# Mutating a minibinder against uroporphyrin-III C-methyltransferase

The target is uroporphyrin-III C-methyltransferase from Actinomycetes.

Target sequence: MVSLRTPADKNAQVTFSTKRIYETPDPSDGYRVLVDRLWPRGVSKAAAQVDLWFKDIAPSPDLRVRWHHAPAEEWSTYADEYRAELATNPAVETAHELEREHGTVTLLYAAKDPEHNHAIVLRDFLST

Starting binder sequence: MTIEEMVKAMYEEYKEIALLSIDEDEAYMILKSILYERGEENIQELVDKNLEKFLEILKELNQ

The predicted pose of the binder on its target:
Amino acid sequence: MVSLRTPADKNAQVTFSTKRIYETPDPSDGYRVLVDRLWPRGVSKAAAQVDLWFKDIAPSPDLRVRWHHAPAEEWSTYADEYRAELATNPAVETAHELEREHGTVTLLYAAKDPEHNHAIVLRDFLST
Amino acid sequence: MTIEEMVKAMYEEYKEIALLSIDEDEAYMILKSILYERGEENIQELVDKNLEKFLEILKELNQ
Repeated sequence: MVSLRTPADKNAQVTFSTKRIYETPDPSDGYRVLVDRLWPRGVSKAAAQVDLWFKDIAPSPDLRVRWHHAPAEEWSTYADEYRAELATNPAVETAHELEREHGTVTLLYAAKDPEHNHAIVLRDFLST
Repeated sequence: MTIEEMVKAMYEEYKEIALLSIDEDEAYMILKSILYERGEENIQELVDKNLEKFLEILKELNQ
């Protein structure tokens, strides 16, 4: 036996998911957490079915502004800066408490690019 | 909420965003966020009535 942490440990990594807030809510989403600092355009509170608007885990205001205006080729630099913010952010423990309480937590975001957004960085951070 | 209360909330909660980079789209999102945080019921009506003045005030602050 090479390791006590086998492939089964990694198979349990579906506890945090990401989903664009404009996609139709589904019961399989579990606890639905908006991780944007500003409420997105074009979606009402009723339609969004957000269980928690968790602004404190989003990129800081200063980082958000700089990242929003950054060239696409600099994305990973800003993603690293966000990871550094998360490393000292008390909201990370709150996110883990939500996972323990609700099982599945879906991180909702407004950005159009499903592969290059802060919610992907956050999901990966919380899953490690 | 009054426009004065909205501007005060912006300074308290969204100052860094408002002062660094603001256009109409950002002003709209800031105003809507403030109204949701305060539990206002008629969000779209309040935005419609106040957005133009709110944006005007933000632009003056960034001069």

Every structure and effect described here is a computer prediction, not a measurement.

## S21->E

Swapped into the starting design, our first baseline, S21->E impairs predicted binding. The binder's S21 sits in a loop, just grazing target V65 and H69. The glutamate version cannot be placed reliably on the target, so the cause is uncertain, though a longer, charged side chain may fit this spot poorly.

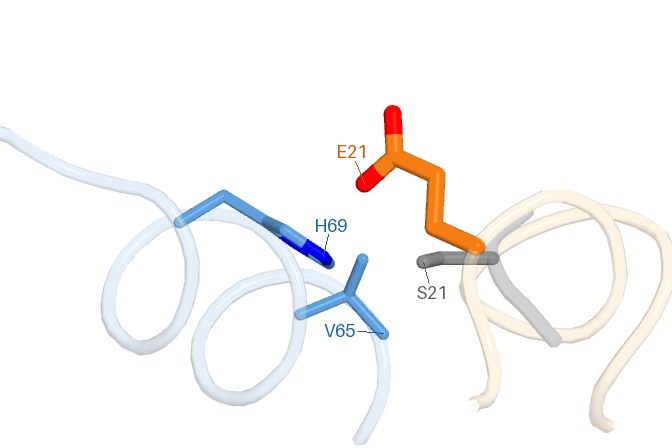
S21->E laid onto the earlier pose near target V65 and H69, with the old side chain gray, the new one orange and target residues blue. The close-ups each come from a single predicted structure, whose polar contacts are dashed; some don't hold up in repeat predictions, and the text doesn't count them.

## K32->A

For the K32->A candidate, predicted affinity rises sharply. In the binder's second helix, K32 rests against target W39, while alanine makes no lasting contact here. Elsewhere, binder E24 gains a salt bridge to target R41. Removing a long, positive side chain plausibly helps beside a target surface rich in arginine and lysine. This becomes the baseline.

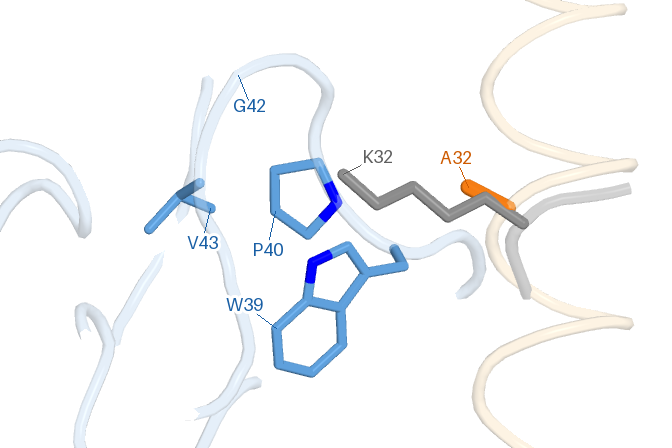
K32->A with target W39, P40, G42 and V43.

## D25->Y

Within the binder, D25->Y greatly decreases modelled affinity. D25, in helix 2, forms a salt bridge with target R41. Tyrosine lies against that arginine but cannot balance its charge, and binder E24 loses its own bridge to R41 too. The ring seems a poor trade for two charge pairs, and D25 stays.

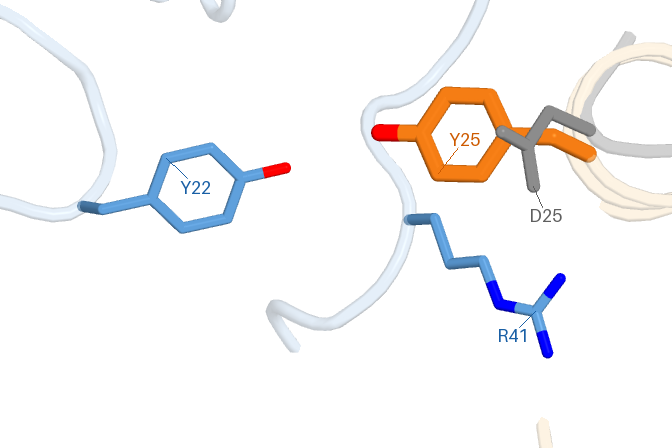
D25->Y with target Y22 and R41.

## I17->D and M29->K

Introduced together, I17->D and M29->K boost predicted binding. In helix 1, I17 touches target R37, L38 and P61. Aspartate gives up L38, keeps the other two and forms salt bridges with R37 and R64. In helix 2, lysine leans on target L38 as methionine did.

Binder E13 also gains a backbone hydrogen bond with target R37 and a salt bridge to K55. The new charge pairs are a likely explanation, although this candidate cannot separate the mutations. Both join the baseline.

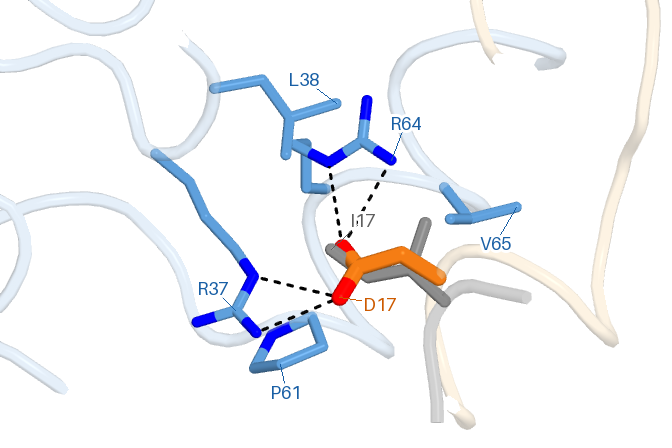
I17->D with target R37, L38, P61, R64 and V65.

## K15->F, D17->I, S21->A and K29->E

With K15->F, D17->I, S21->A and K29->E, computed affinity falls steeply. Binder position 15 has no stable target contact either way, and A21 loses serine's light touch on target V65 and H69. I17 adds nonpolar contacts with target L38 and V65 but gives up both salt bridges, while binder E13 loses its links to R37 and K55. The new E29 pairs with target R64, apparently without making up the difference. None of the four is kept.

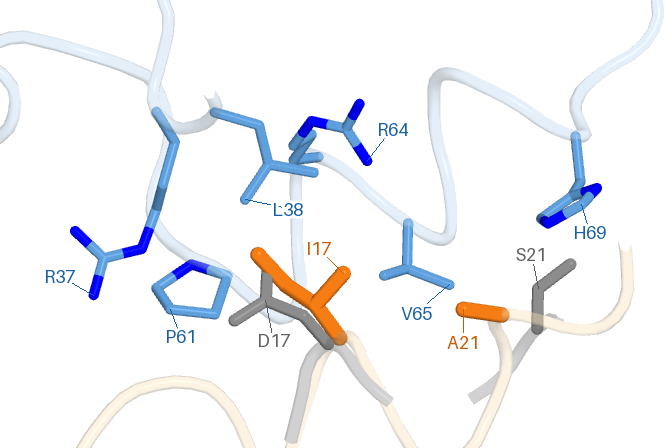
D17->I and S21->A with target R37, L38, P61, R64, V65 and H69.

## L20->W, E24->D, K29->Y and I30->W

Combining L20->W, E24->D, K29->Y and I30->W strongly decreases expected affinity. In the baseline, L20 meets target V65, E24 pairs with target R41, and K29 and I30 both sit against target L38. No trustworthy arrangement emerges for the mutant complex. Three bulky aromatics may crowd the interface, but no single mutation can be blamed. The baseline stands.

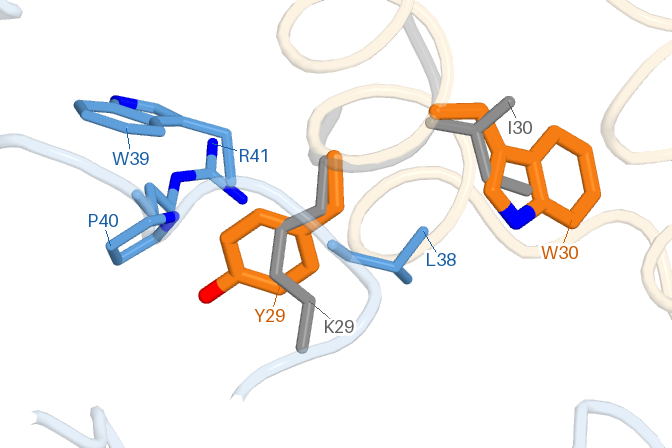
K29->Y and I30->W with target L38, W39, P40 and R41.

## D17->I and K29->E

Placed in the baseline, D17->I and K29->E severely impair predicted binding. Binder E29 looks well connected: it touches target L38, P40 and R41, hydrogen bonds to the R41 backbone and pairs with R64. But I17 meets only target L38 and V65, without aspartate's salt bridges, and binder E13 again loses both its links.

This pair thus does heavy damage even without K15->F and S21->A, and is dropped. Extra contacts at one position need not improve the whole interface.

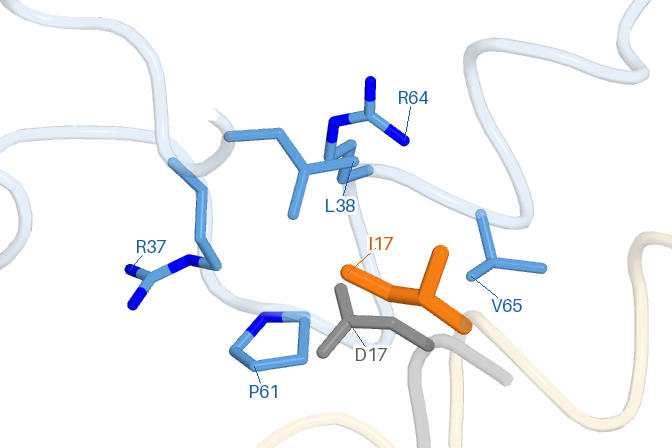
D17->I with target R37, L38, P61, R64 and V65.

## Y28->R

For the Y28->R candidate, modelled affinity falls far below the baseline. Y28, in helix 2, lies against target R41. The mutant's position on the target is uncertain, but putting one arginine beside another could both remove a useful ring contact and add repulsion. Tyrosine stays.

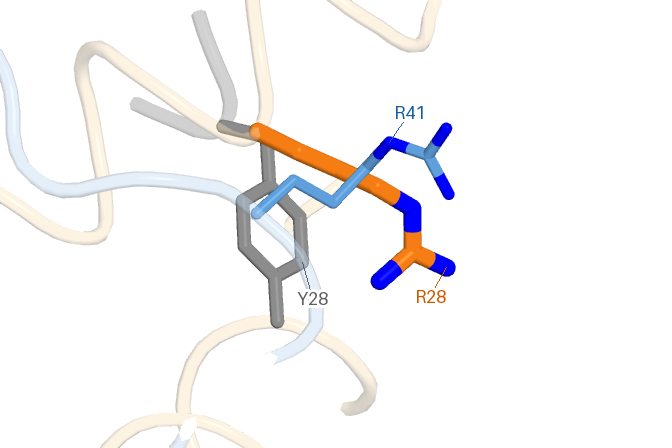
Y28->R with target R41.

## Y14->V

In helix 1 of the binder, Y14->V sharply decreases predicted affinity. Tyrosine does two jobs, contacting target L38 and hydrogen bonding to K55. Valine does neither, presumably because it is short and lacks a polar tip. The backbone hydrogen bond between binder E13 and target R37 disappears as well, and the mutation is discarded.

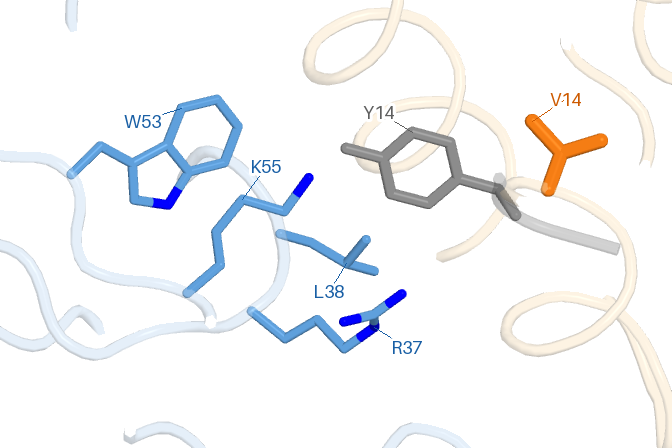
Y14->V with target R37, L38, W53 and K55.

## D17->H, L20->I, S21->D and S33->R

Swapped in as a set, D17->H, L20->I, S21->D and S33->R greatly impair computed binding. The original residues span much of the interface: D17 pairs with target R37 and R64, L20 and S21 lie by target V65, and S33 touches target W53 while hydrogen bonding to the W39 backbone.

The new complex is too uncertain to read. Losing the acid at 17 and putting a large cation at 33 are both reasonable suspects. The baseline is unchanged.

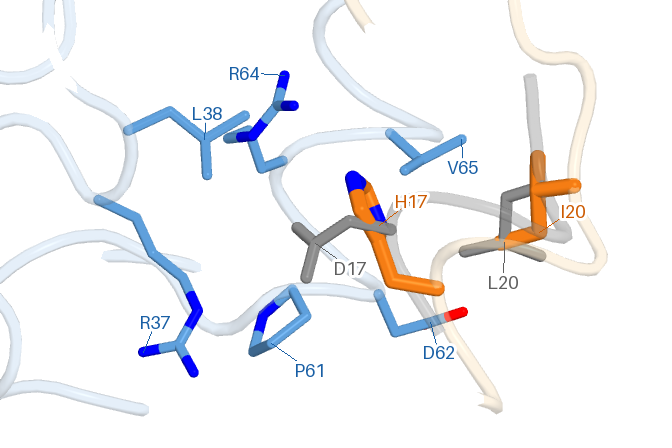
D17->H and L20->I with target R37, L38, P61, D62, R64 and V65.

## Y14->M and Y28->D

With Y14->M and Y28->D, expected affinity drops a long way. Methionine loses tyrosine's hold on target L38 and K55, and binder E13 loses its links to R37 and K55. D28 gains a salt bridge to target R41, but binder E24 loses one. New contacts elsewhere, with target H68, R41 and K45, do not rescue the pair, which is set aside. The loss at 14 echoes Y14->V, although Y28->D may contribute.

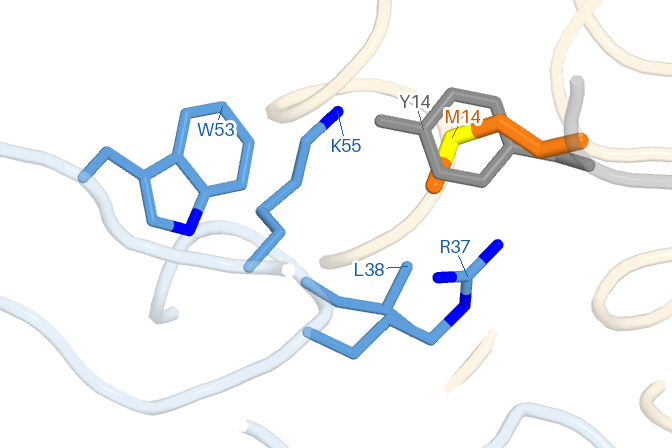
Y14->M with target R37, L38, W53 and K55.

## E37->V

Within the binder's second helix, E37->V decreases predicted affinity. Glutamate rests on target W53 and forms a salt bridge with K55. Valine preserves only the W53 contact, which suggests that the charge matters in its own right. E37 is retained.

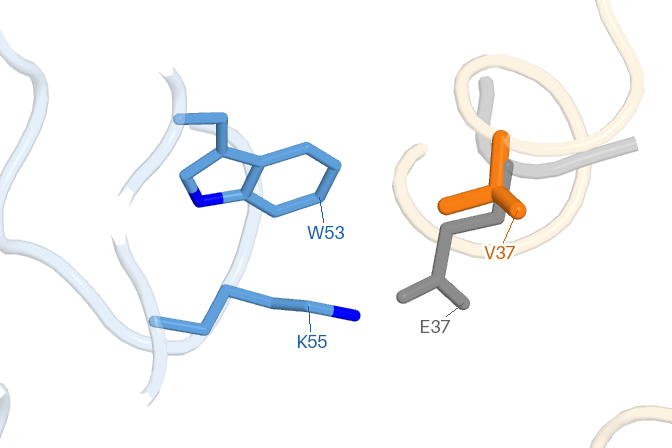
E37->V with target W53 and K55.

## D17->F, E24->D, E26->L and E37->K

Added to the baseline, D17->F, E24->D, E26->L and E37->K badly impair modelled binding. All four positions lose salt bridges. F17 lies against target R37, L38, P61 and R64 with no charge to offer, the shorter D24 lets go of target R41, and L26 only brushes its neighbors on the target. K37 brings a positive charge close to target K55, and binder E13 loses its links too. Poorer charge matching is the likely cause, and none of these mutations is carried forward.

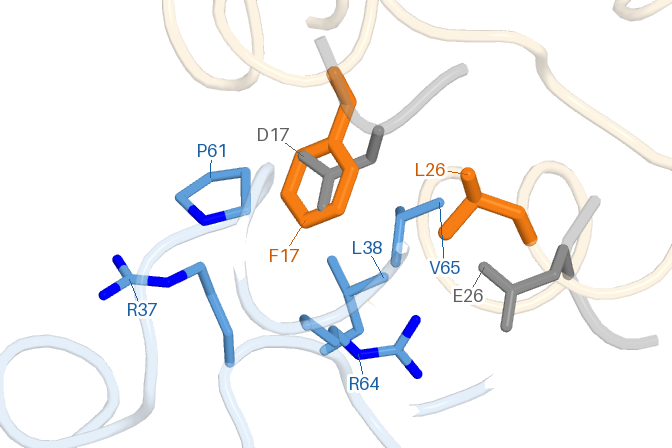
D17->F and E26->L with target R37, L38, P61, R64 and V65.

## D17->Q

For the D17->Q candidate, predicted affinity falls. Glutamine is polar but neutral: it still touches target P61, yet the salt bridges to R37 and R64 vanish, along with binder E13's backbone hydrogen bond to R37. Because this mutation comes alone, it gives cleaner evidence that a short, acidic side chain suits position 17. Aspartate stays.

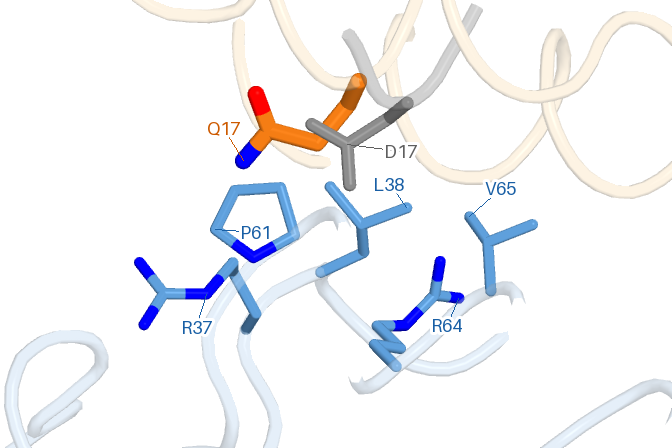
D17->Q with target R37, L38, P61, R64 and V65.

## E26->D, E41->D, N42->D and Q44->N

Together, E26->D, E41->D, N42->D and Q44->N increase the binder's computed affinity. D26 preserves the salt bridge to target R64. In the loop after helix 2, D41 now skims target K45, while position 42 still has no steady partner.

In helix 3, where Q44 made no lasting contact, N44 nestles against target G42 and hydrogen bonds to the backbone of G42 and V43. Binder E40 also gains a backbone hydrogen bond with target K45. These added bonds may explain the gain, though no mutation is tested alone. All four enter the baseline.

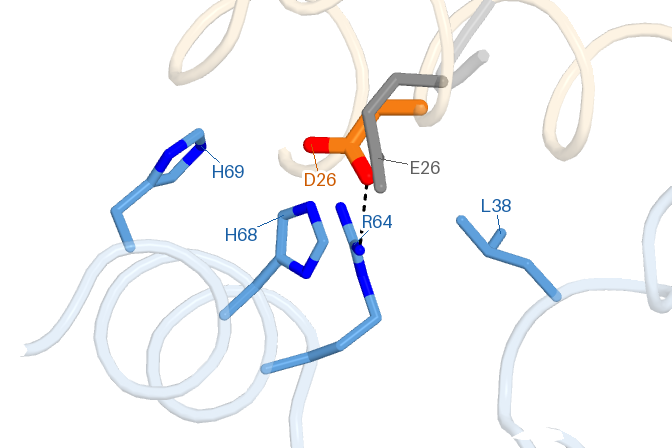
E26->D with target L38, R64, H68 and H69.

## S33->Y

Swapped into the new baseline, S33->Y severely impairs predicted binding. This small helix 2 residue sits against target W53 and hydrogen bonds to the backbone of W39. Tyrosine yields no dependable binding geometry, perhaps because a position so near the target's backbone has no room for a ring. Serine is kept.

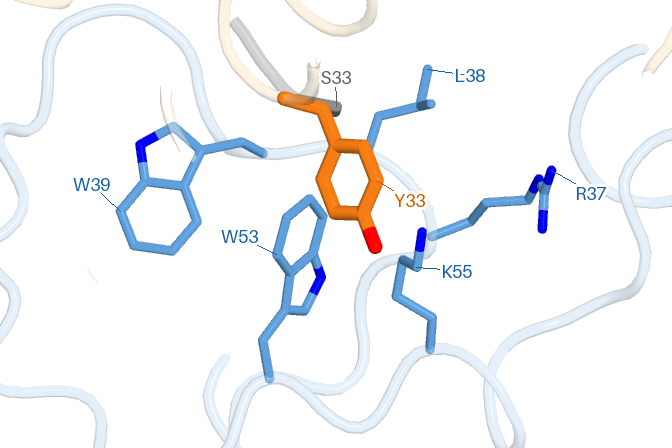
S33->Y laid onto the earlier pose, with target R37, L38, W39, W53 and K55.

## M10->Q

With M10->Q, modelled affinity falls relative to the baseline. Neither residue at this helix 1 position holds a contact with the target, though binder E40 loses its backbone hydrogen bond to target K45. Direct contacts do not explain the result, but methionine might help support the binder's own fold. M10 remains.

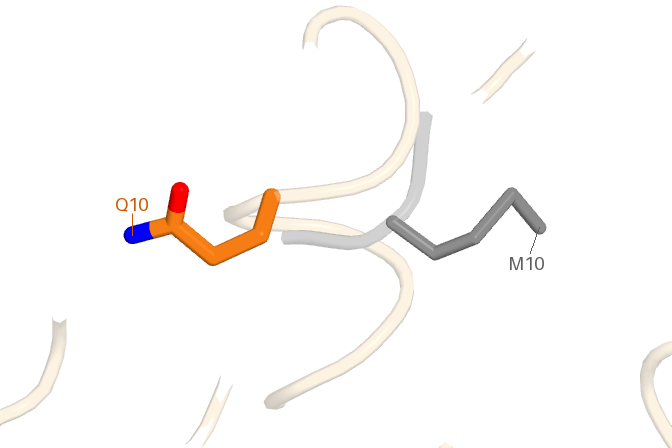
M10->Q with the old binder laid onto the new pose and no target residue near enough to draw.

## Y14->L and A32->F

Within the binder, Y14->L and A32->F greatly decrease expected affinity. Leucine keeps the contact with target L38 but cannot hydrogen bond to K55. Phenylalanine meets target W39, which A32 also touches in this baseline.

Farther along, binder E40 and I43 lose their contacts with target K45, and N44 loses its hydrogen bond to target G42. The missing hydroxyl at 14, the added bulk at 32, or both could be responsible. Neither mutation is adopted.

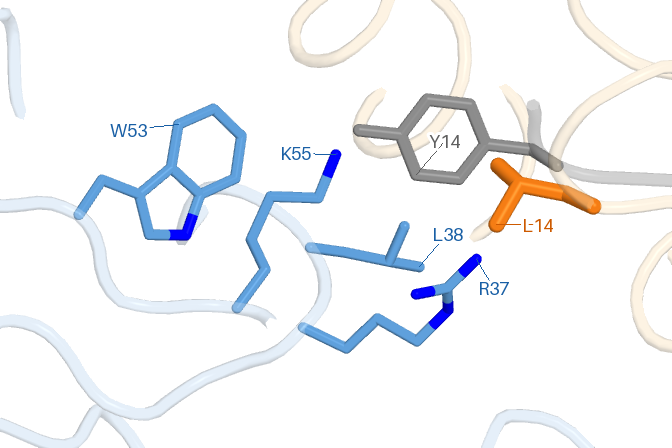
Y14->L with target R37, L38, W53 and K55.

## D17->Y, D23->V, D26->W and K29->Q

Introduced together, D17->Y, D23->V, D26->W and K29->Q strongly impair predicted binding. They remove D17's salt bridges to target R37 and R64, D26's bridge to R64, and a loop aspartate that grazes target H68 and H69. Binder K29 rests on target L38 near the like charge of R64, so glutamine might offer some relief. With no reliable picture of the complex, we can only suspect that replacing three acids, two with large rings, outweighs it. The baseline holds.

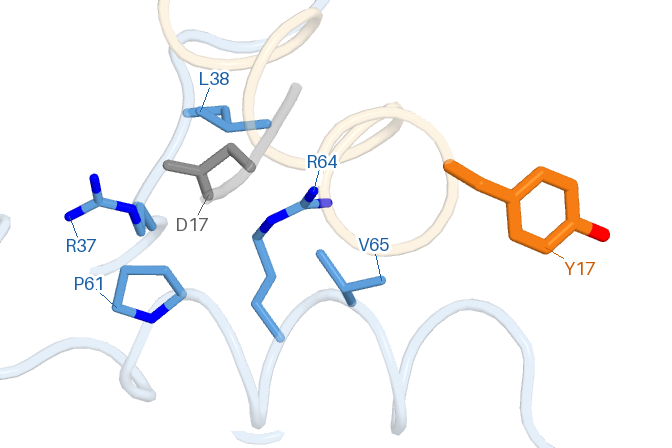
D17->Y laid onto the earlier pose, with target R37, L38, P61, R64 and V65.

## The final design

The best design carries K32->A, I17->D, M29->K, E26->D, E41->D, N42->D and Q44->N. Its predicted binding is far better than the starting design's, and its interface is modelled with confidence.

Final binder sequence: MTIEEMVKAMYEEYKEDALLSIDEDDAYKILASILYERGEDDINELVDKNLEKFLEILKELNQ

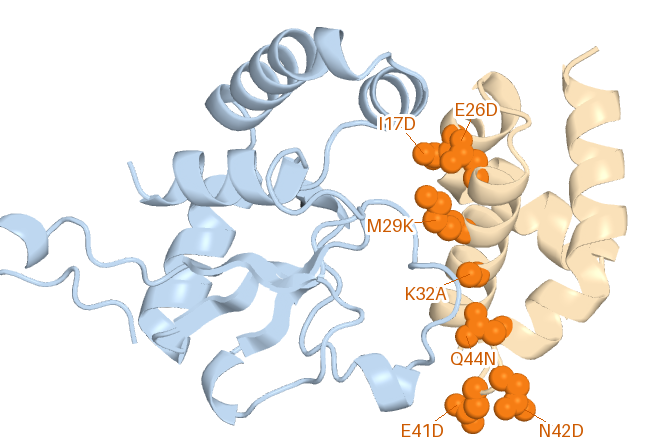
The whole final complex, with the target pale blue, the binder pale orange and side chains that differ from the start as orange spheres.

## What this target wants from a binder

The predictions favor acidic side chains facing the target's positive charges. Binder D17 pairs with target R37 and R64, D26 with R64, E24 and D25 with R41, and E13 and E37 with K55. Single mutations support this most directly at positions 17, 25 and 37, where neutral replacements still touch the target yet lower predicted affinity.

Among those charges lie nonpolar contacts: binder Y14, K29 and I30 surround target L38, L20 covers V65, and Y36 meets W39 and W53. Tyrosine is favored at 14, where it also hydrogen bonds to target K55, and at 28, against target R41. Near target W39, small residues fare best, with alanine at 32 and serine at 33. Binder N44 extends the interface to the backbone of target G42 and V43, though its benefit is only seen as part of a group.

The predictions argue against trading salt bridges for hydrophobic bulk, putting a large side chain at 33, or adding positive charge beside target R41 or K55. They also favor keeping methionine at binder position 10, even though it has no steady contact with the target.